User: The target is a CBF/NF-Y/archaeal histone domain-containing transcription factor from Emiliania huxleyi.

Target sequence: MSLPIRGVRHVMAHTISTEPRAALSEDAVEAVQVCTGEFLSLLVSEARQRVAREGRDAVTEADLLAVLNTLGFRGFTDSLKSHLQR

Starting minibinder: MRKLLLRFARFFERFADELEEAGNEFAAERMRIAIRFLRKVIDVLDDDDDDDEDERREKRAKVRAAKAEYLREAARDDRRRRRRR

Model: All structures and binding outcomes here are computed, not measured.

User: What do the binder swaps F37->Y and Y70->R do?

Model: F37 rests against target A31 and V34, while Y70 touches V34 and hydrogen-bonds to target E38. The mutant is predicted to weaken binding. Y37 keeps both neighbors, but R70 has no lasting contact, so losing the tyrosine's interactions may be the cost.

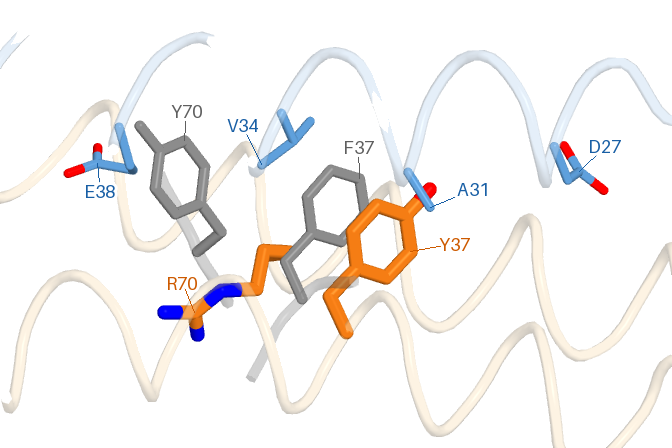
F37->Y and Y70->R near target A31, V34 and E38, with old side chains gray, new ones orange and target residues blue. Here and below, any dashes link polar atoms that lie close in one sampled model; the discussion ignores those that don't recur across predictions.

User: How about L38->M with V63->A?

Model: L38 lies against target A31 and C35, and V63 against target D27. The calculation is indifferent, and the start remains the template. Both replacements keep those partners, suggesting some latitude in nonpolar shape.

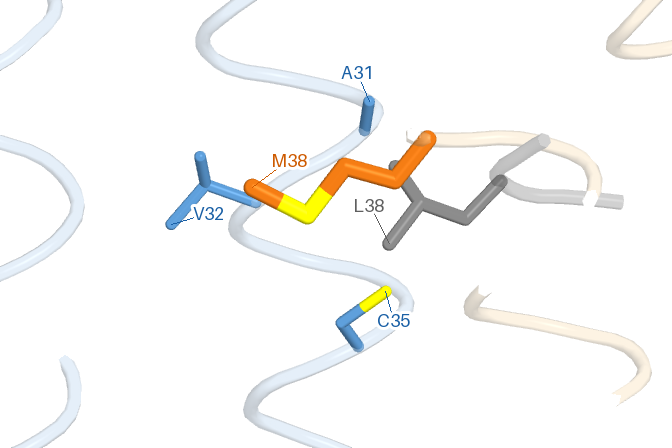
L38->M beside target A31, V32 and C35.

User: And F11->W, R14->F and Y70->M?

Model: F11 meets target F39, F73 and F76, R14 touches F73, and Y70 holds target V34 and E38. This is a predicted loss. W11 retains only F76, F14 grazes F73, and M70 cannot make the E38 hydrogen bond. Larger rings apparently need not fit an aromatic patch better.

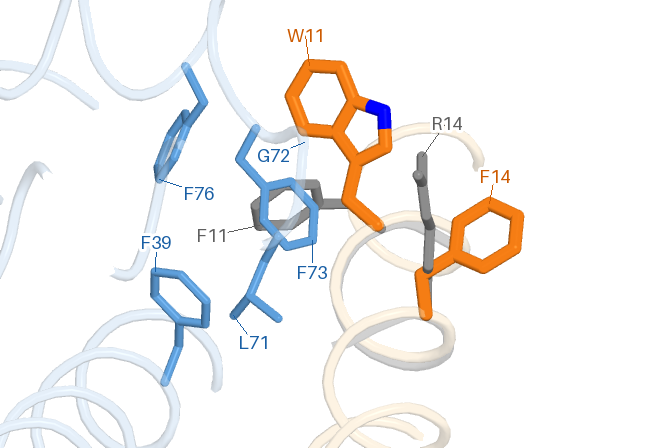
F11->W and R14->F near target F39, F73 and F76.

User: What happens with F12->R, R14->G and L45->R?

Model: F12 sits against target C35, T36 and F39, R14 against F73, and L45 against A28. The calculation strongly disfavors the mutant. It yields no reliable bound structure; charges in nonpolar sites and a helix-loosening glycine are plausible causes.

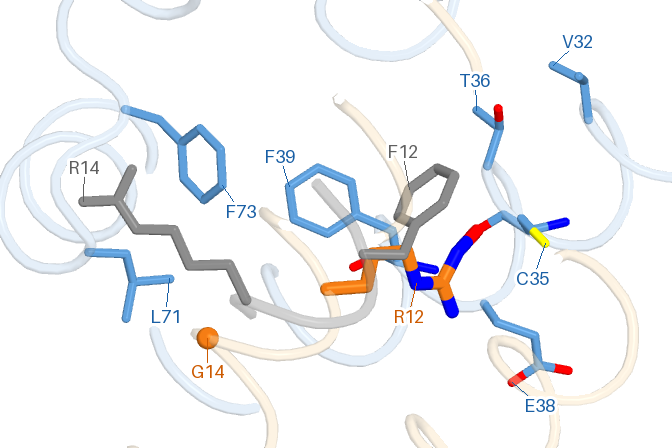
F12->R and R14->G near target C35, T36, F39 and F73.

User: Take F11->Q, F15->V, L19->G and R60->F.

Model: F11 touches three target phenylalanines, and F15 touches target F39, L42, L71 and F73. L19 and R60 only brush target L42 and D27, respectively. The result is inferior by the score. Q11 hydrogen-bonds to the target's G72 backbone but leaves F39 and F76, V15 loses L42, and F60 meets D27. Reduced hydrophobic burial probably outweighs the additions.

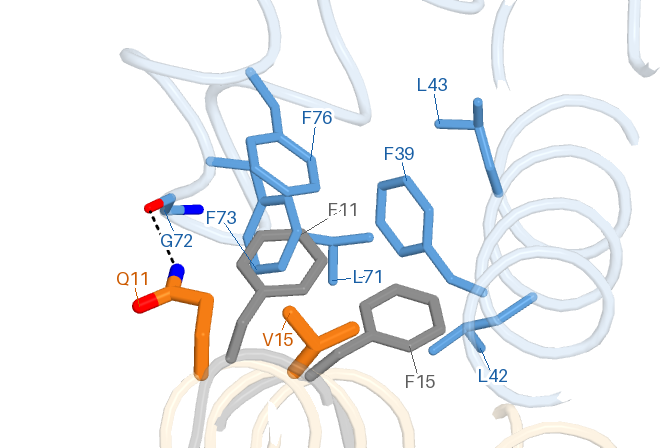
F15->V and F11->Q near target F39, L42, G72 and F76.

User: What about F8->Y, E18->G, E25->P and M31->Q?

Model: F8 contacts target M12 and V32, E18 contacts L71, and M31 contacts C35, E38, F39 and L42; binder E25 has no steady partner. The mutant is predicted to strengthen binding and becomes the template. Y8 hydrogen-bonds to the target backbone at M12, and Q31 does so at C35 and F39. G18 nearly leaves L71, and P25 stays unengaged. The new bonds may help, though no swap is isolated.

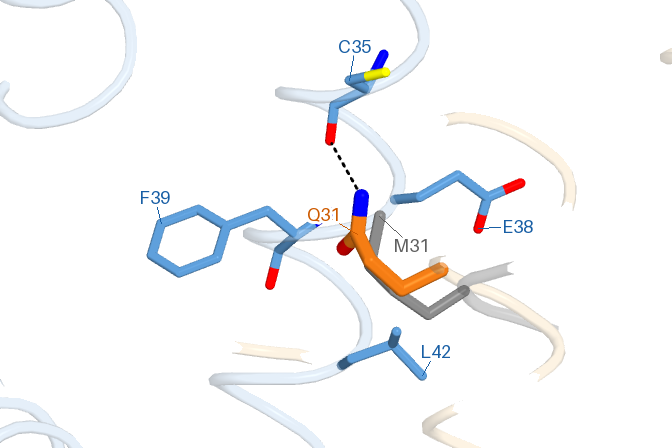
M31->Q among target C35, E38, F39 and L42.

User: How do F12->L and Y70->R fare?

Model: In this template F12 touches target M12, C35, T36 and F39, and Y70 still holds target V34 and E38. The pair is disfavored by the calculation. L12 loses M12 and T36, while R70 keeps only V34. Leucine may underfill the site, and arginine again fails to replace the tyrosine's hydrogen bond.

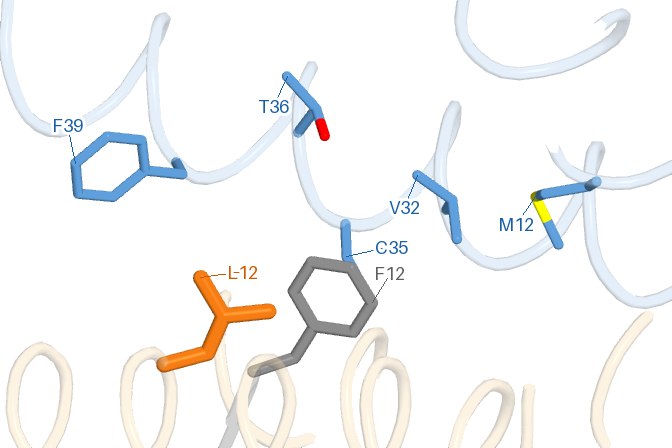
F12->L beside target M12, C35, T36 and F39.

User: Consider F11->M, A27->M, A34->G and L38->Q.

Model: F11 nestles among target M12, F39, F73 and F76, and binder A27 skims target L42. Binder A34 and L38 share target C35, also reaching E38 and A31, respectively. The predicted loss is large. No dependable pose emerges, perhaps because the swaps remove a ring, loosen the second helix and make a greasy contact polar.

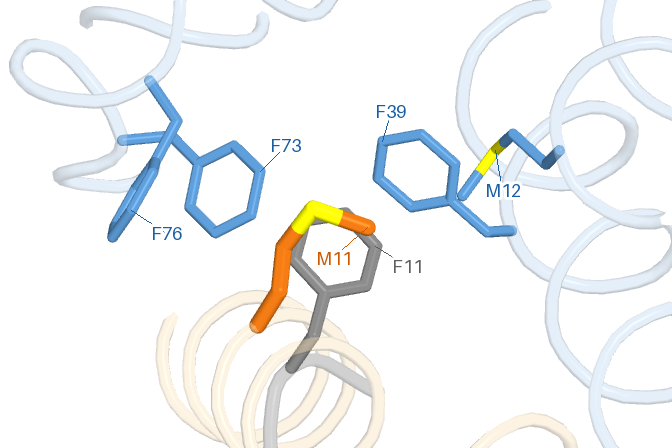
F11->M near target M12, F39, F73 and F76.

User: And L5->F, F12->L and V41->S?

Model: L5 touches target A28, V41 touches A28 and A31, and F12 spans target M12, C35, T36 and F39. By the score, this mutant is inferior. F5 shifts to target V32, S41 loses A31, and L12 again loses M12 and T36. The smaller side chains probably leave gaps.

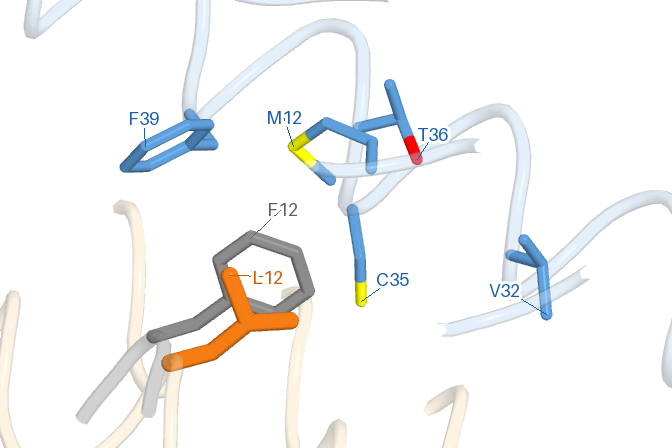
F12->L near target M12, V32, C35 and T36.

User: What do F15->Y and F37->A do?

Model: F15 is surrounded by target F39, L42, L43, L71 and F73, while F37 covers target A31 and V34. They are predicted to weaken binding greatly. The binder has no trustworthy placement. A hydroxyl may suit that oily pocket poorly, and alanine removes most of the cover at 37.

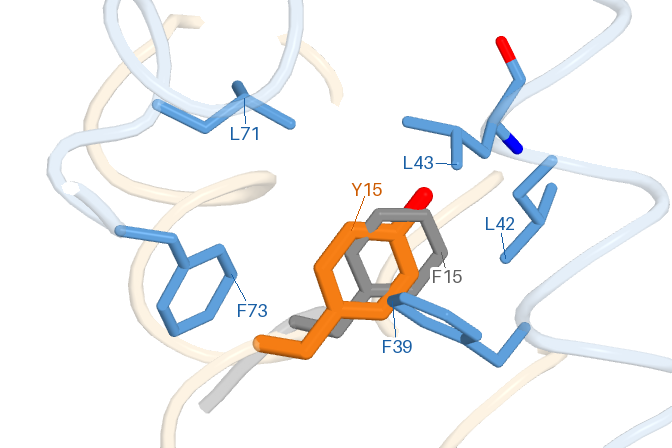
F15->Y among target F39, L42, L43, L71 and F73.

User: What about F15->A and F37->V?

Model: The same rings go, from the pocket around target L42 and from target A31 and V34. The calculation disfavors this heavily, again without a credible complex. Lost hydrophobic bulk is a likely reason, but neither mutant separates the two positions.

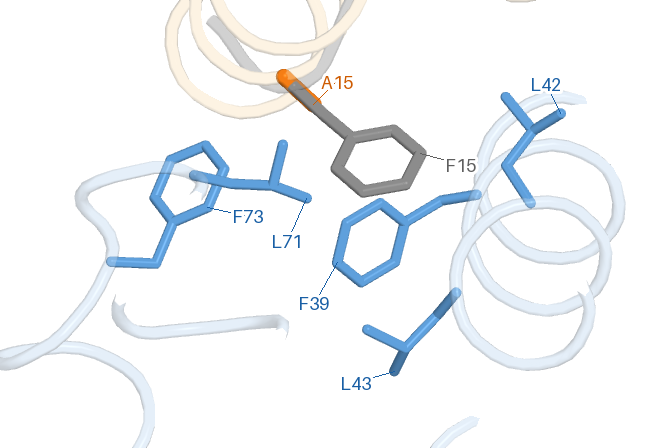
F15->A among target F39, L42, L43, L71 and F73.

User: How about V44->I with E58->R?

Model: Neither binder residue has a stable target contact. The outcome is a predicted gain, and this mutant is now the template. The replacements also stay off the target, but binder L4 gains target S17 and L24, and F11 gains target I16. Any effect is presumably indirect; the contacts do not show how it arises.

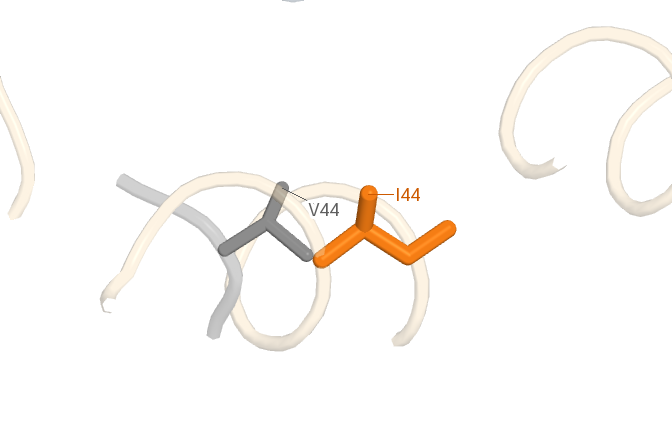
V44->I, with no target residue close enough to draw.

User: And D49->E with V63->K?

Model: D49 lies in a loop without a target partner, and V63 touches target D27. The pair is predicted to weaken binding. E49 remains unengaged, while K63 forms a salt bridge with D27. These contacts do not explain the loss.

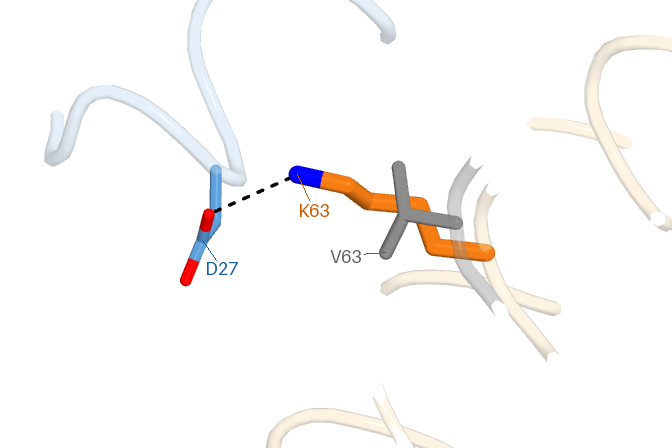
V63->K beside target D27.

User: What about M1->S, V63->K and A74->R?

Model: M1 touches target L24, V63 touches target D27, and A74 has no regular partner. This combination is superior by the score and becomes the template. S1 lets go of L24, which binder Y8 now reaches. K63 bonds to D27's side chain and backbone, and R74 grazes target E38. Positive charge may suit these acidic residues, but K63 also appears in the preceding loss, so it cannot take sole credit.

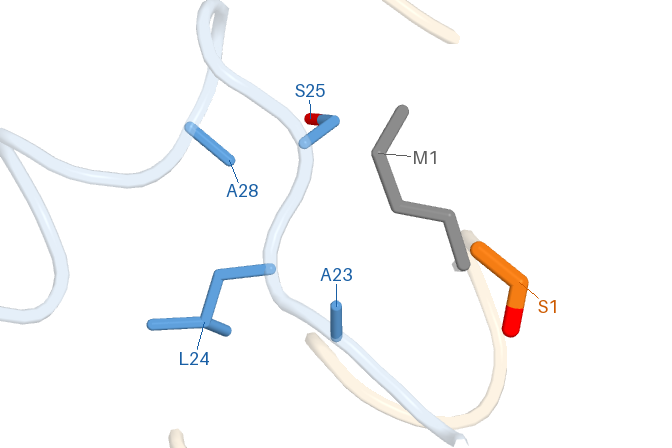
M1->S near target A23, L24, S25 and A28.

User: Take R7->M and F12->L.

Model: R7 now lies against target I16 and hydrogen-bonds to its backbone, while F12 keeps its usual site. A predicted loss results. M7 disengages, L12 once more gives up target M12 and T36, and binder L4 and Y8 leave target L24. The first helix seems to lose its grip.

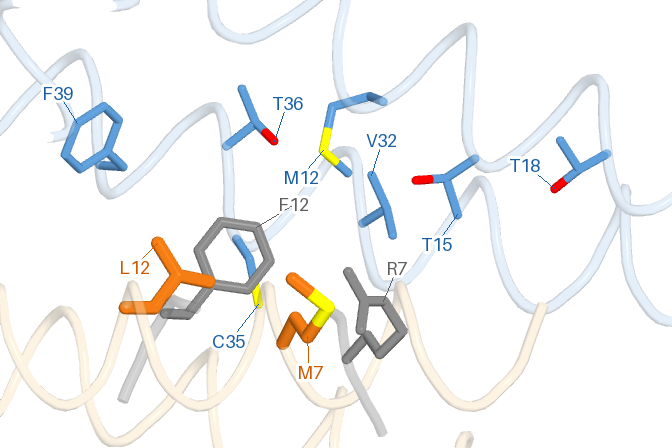
F12->L and R7->M near target M12, T15, C35 and T36.

User: How do F12->Q and K63->F fare?

Model: F12 contacts target M12, C35, T36 and F39, and K63 pairs with target D27. The mutant is far inferior by the score. Q12 retains only F39, and F63 touches target D27 and E30 without polar bonds. Each side chain probably mismatches its surroundings: an amide in a largely nonpolar site, and a ring beside acids.

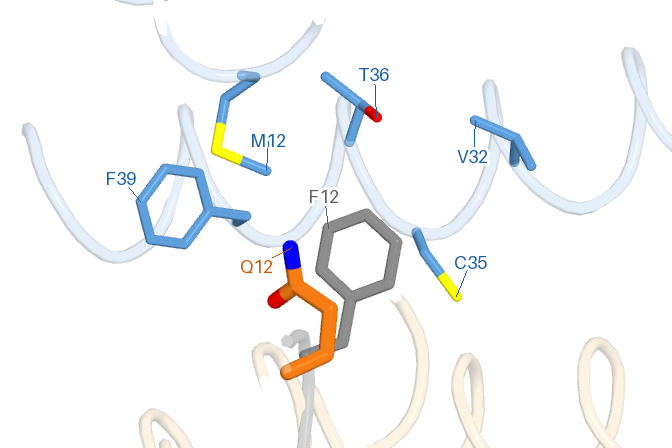
F12->Q near target M12, C35, T36 and F39.

User: And L4->A, R14->Q and A34->R?

Model: L4 touches target S17 and L24, R14 meets target F73 and bonds to the G72 backbone, and A34 faces target C35. The calculation strongly disfavors them. A4 loses both partners, Q14 loses the hydrogen bond, and binder R7 leaves target I16. R34 gains a salt bridge to target E38, apparently too little compensation.

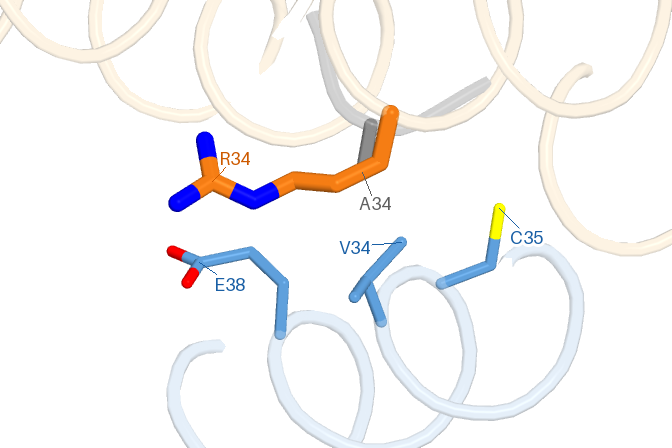
A34->R beside target V34, C35 and E38.

User: Which design is best overall, and what does this target want?

Model: The best carries F8->Y, E18->G, E25->P, M31->Q, V44->I, E58->R, M1->S, V63->K and A74->R. It is a large predicted gain over the start, with a confidently modelled interface.

Its sequence: SRKLLLRYARFFERFADGLEEAGNPFAAERQRIAIRFLRKVIDILDDDDDDDEDERRRKRAKKRAAKAEYLRERARDDRRRRRRR

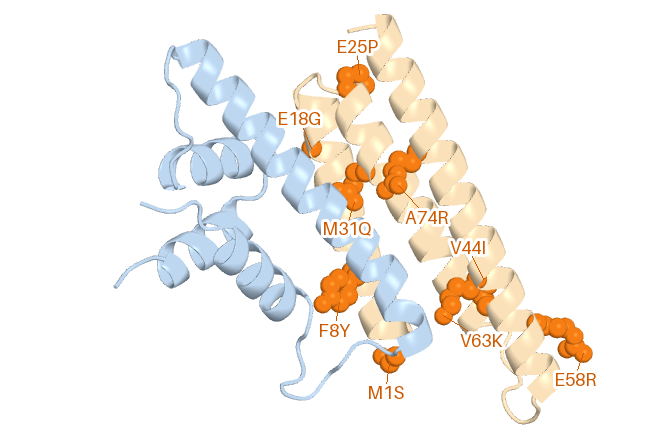
The final complex, with the target pale blue, the binder pale orange and side chains that differ from the start as orange spheres.

The predictions favor phenylalanines at binder positions 11, 12 and 15, covering the hydrophobic surface around target M12, F39, L42 and F73. On the second helix, they favor a small A34 and nonpolar residues at 37, 38, 41 and 45 along target A28, A31, V34 and C35, with methionine tolerated at 38.

Around this core, the favored design uses binder L4 and Y8 against target L24, and R7, R14 and Q31 for hydrogen bonds to the target backbone. Binder K63, K67, R30 and Y70 supply salt bridges or hydrogen bonds to target D27, E30 and E38.

The predictions argue against shrinking the core rings, making them polar, replacing Y70, or giving up packing for a single salt bridge. Because the swaps come in groups, these preferences are inferences from patterns across mutants.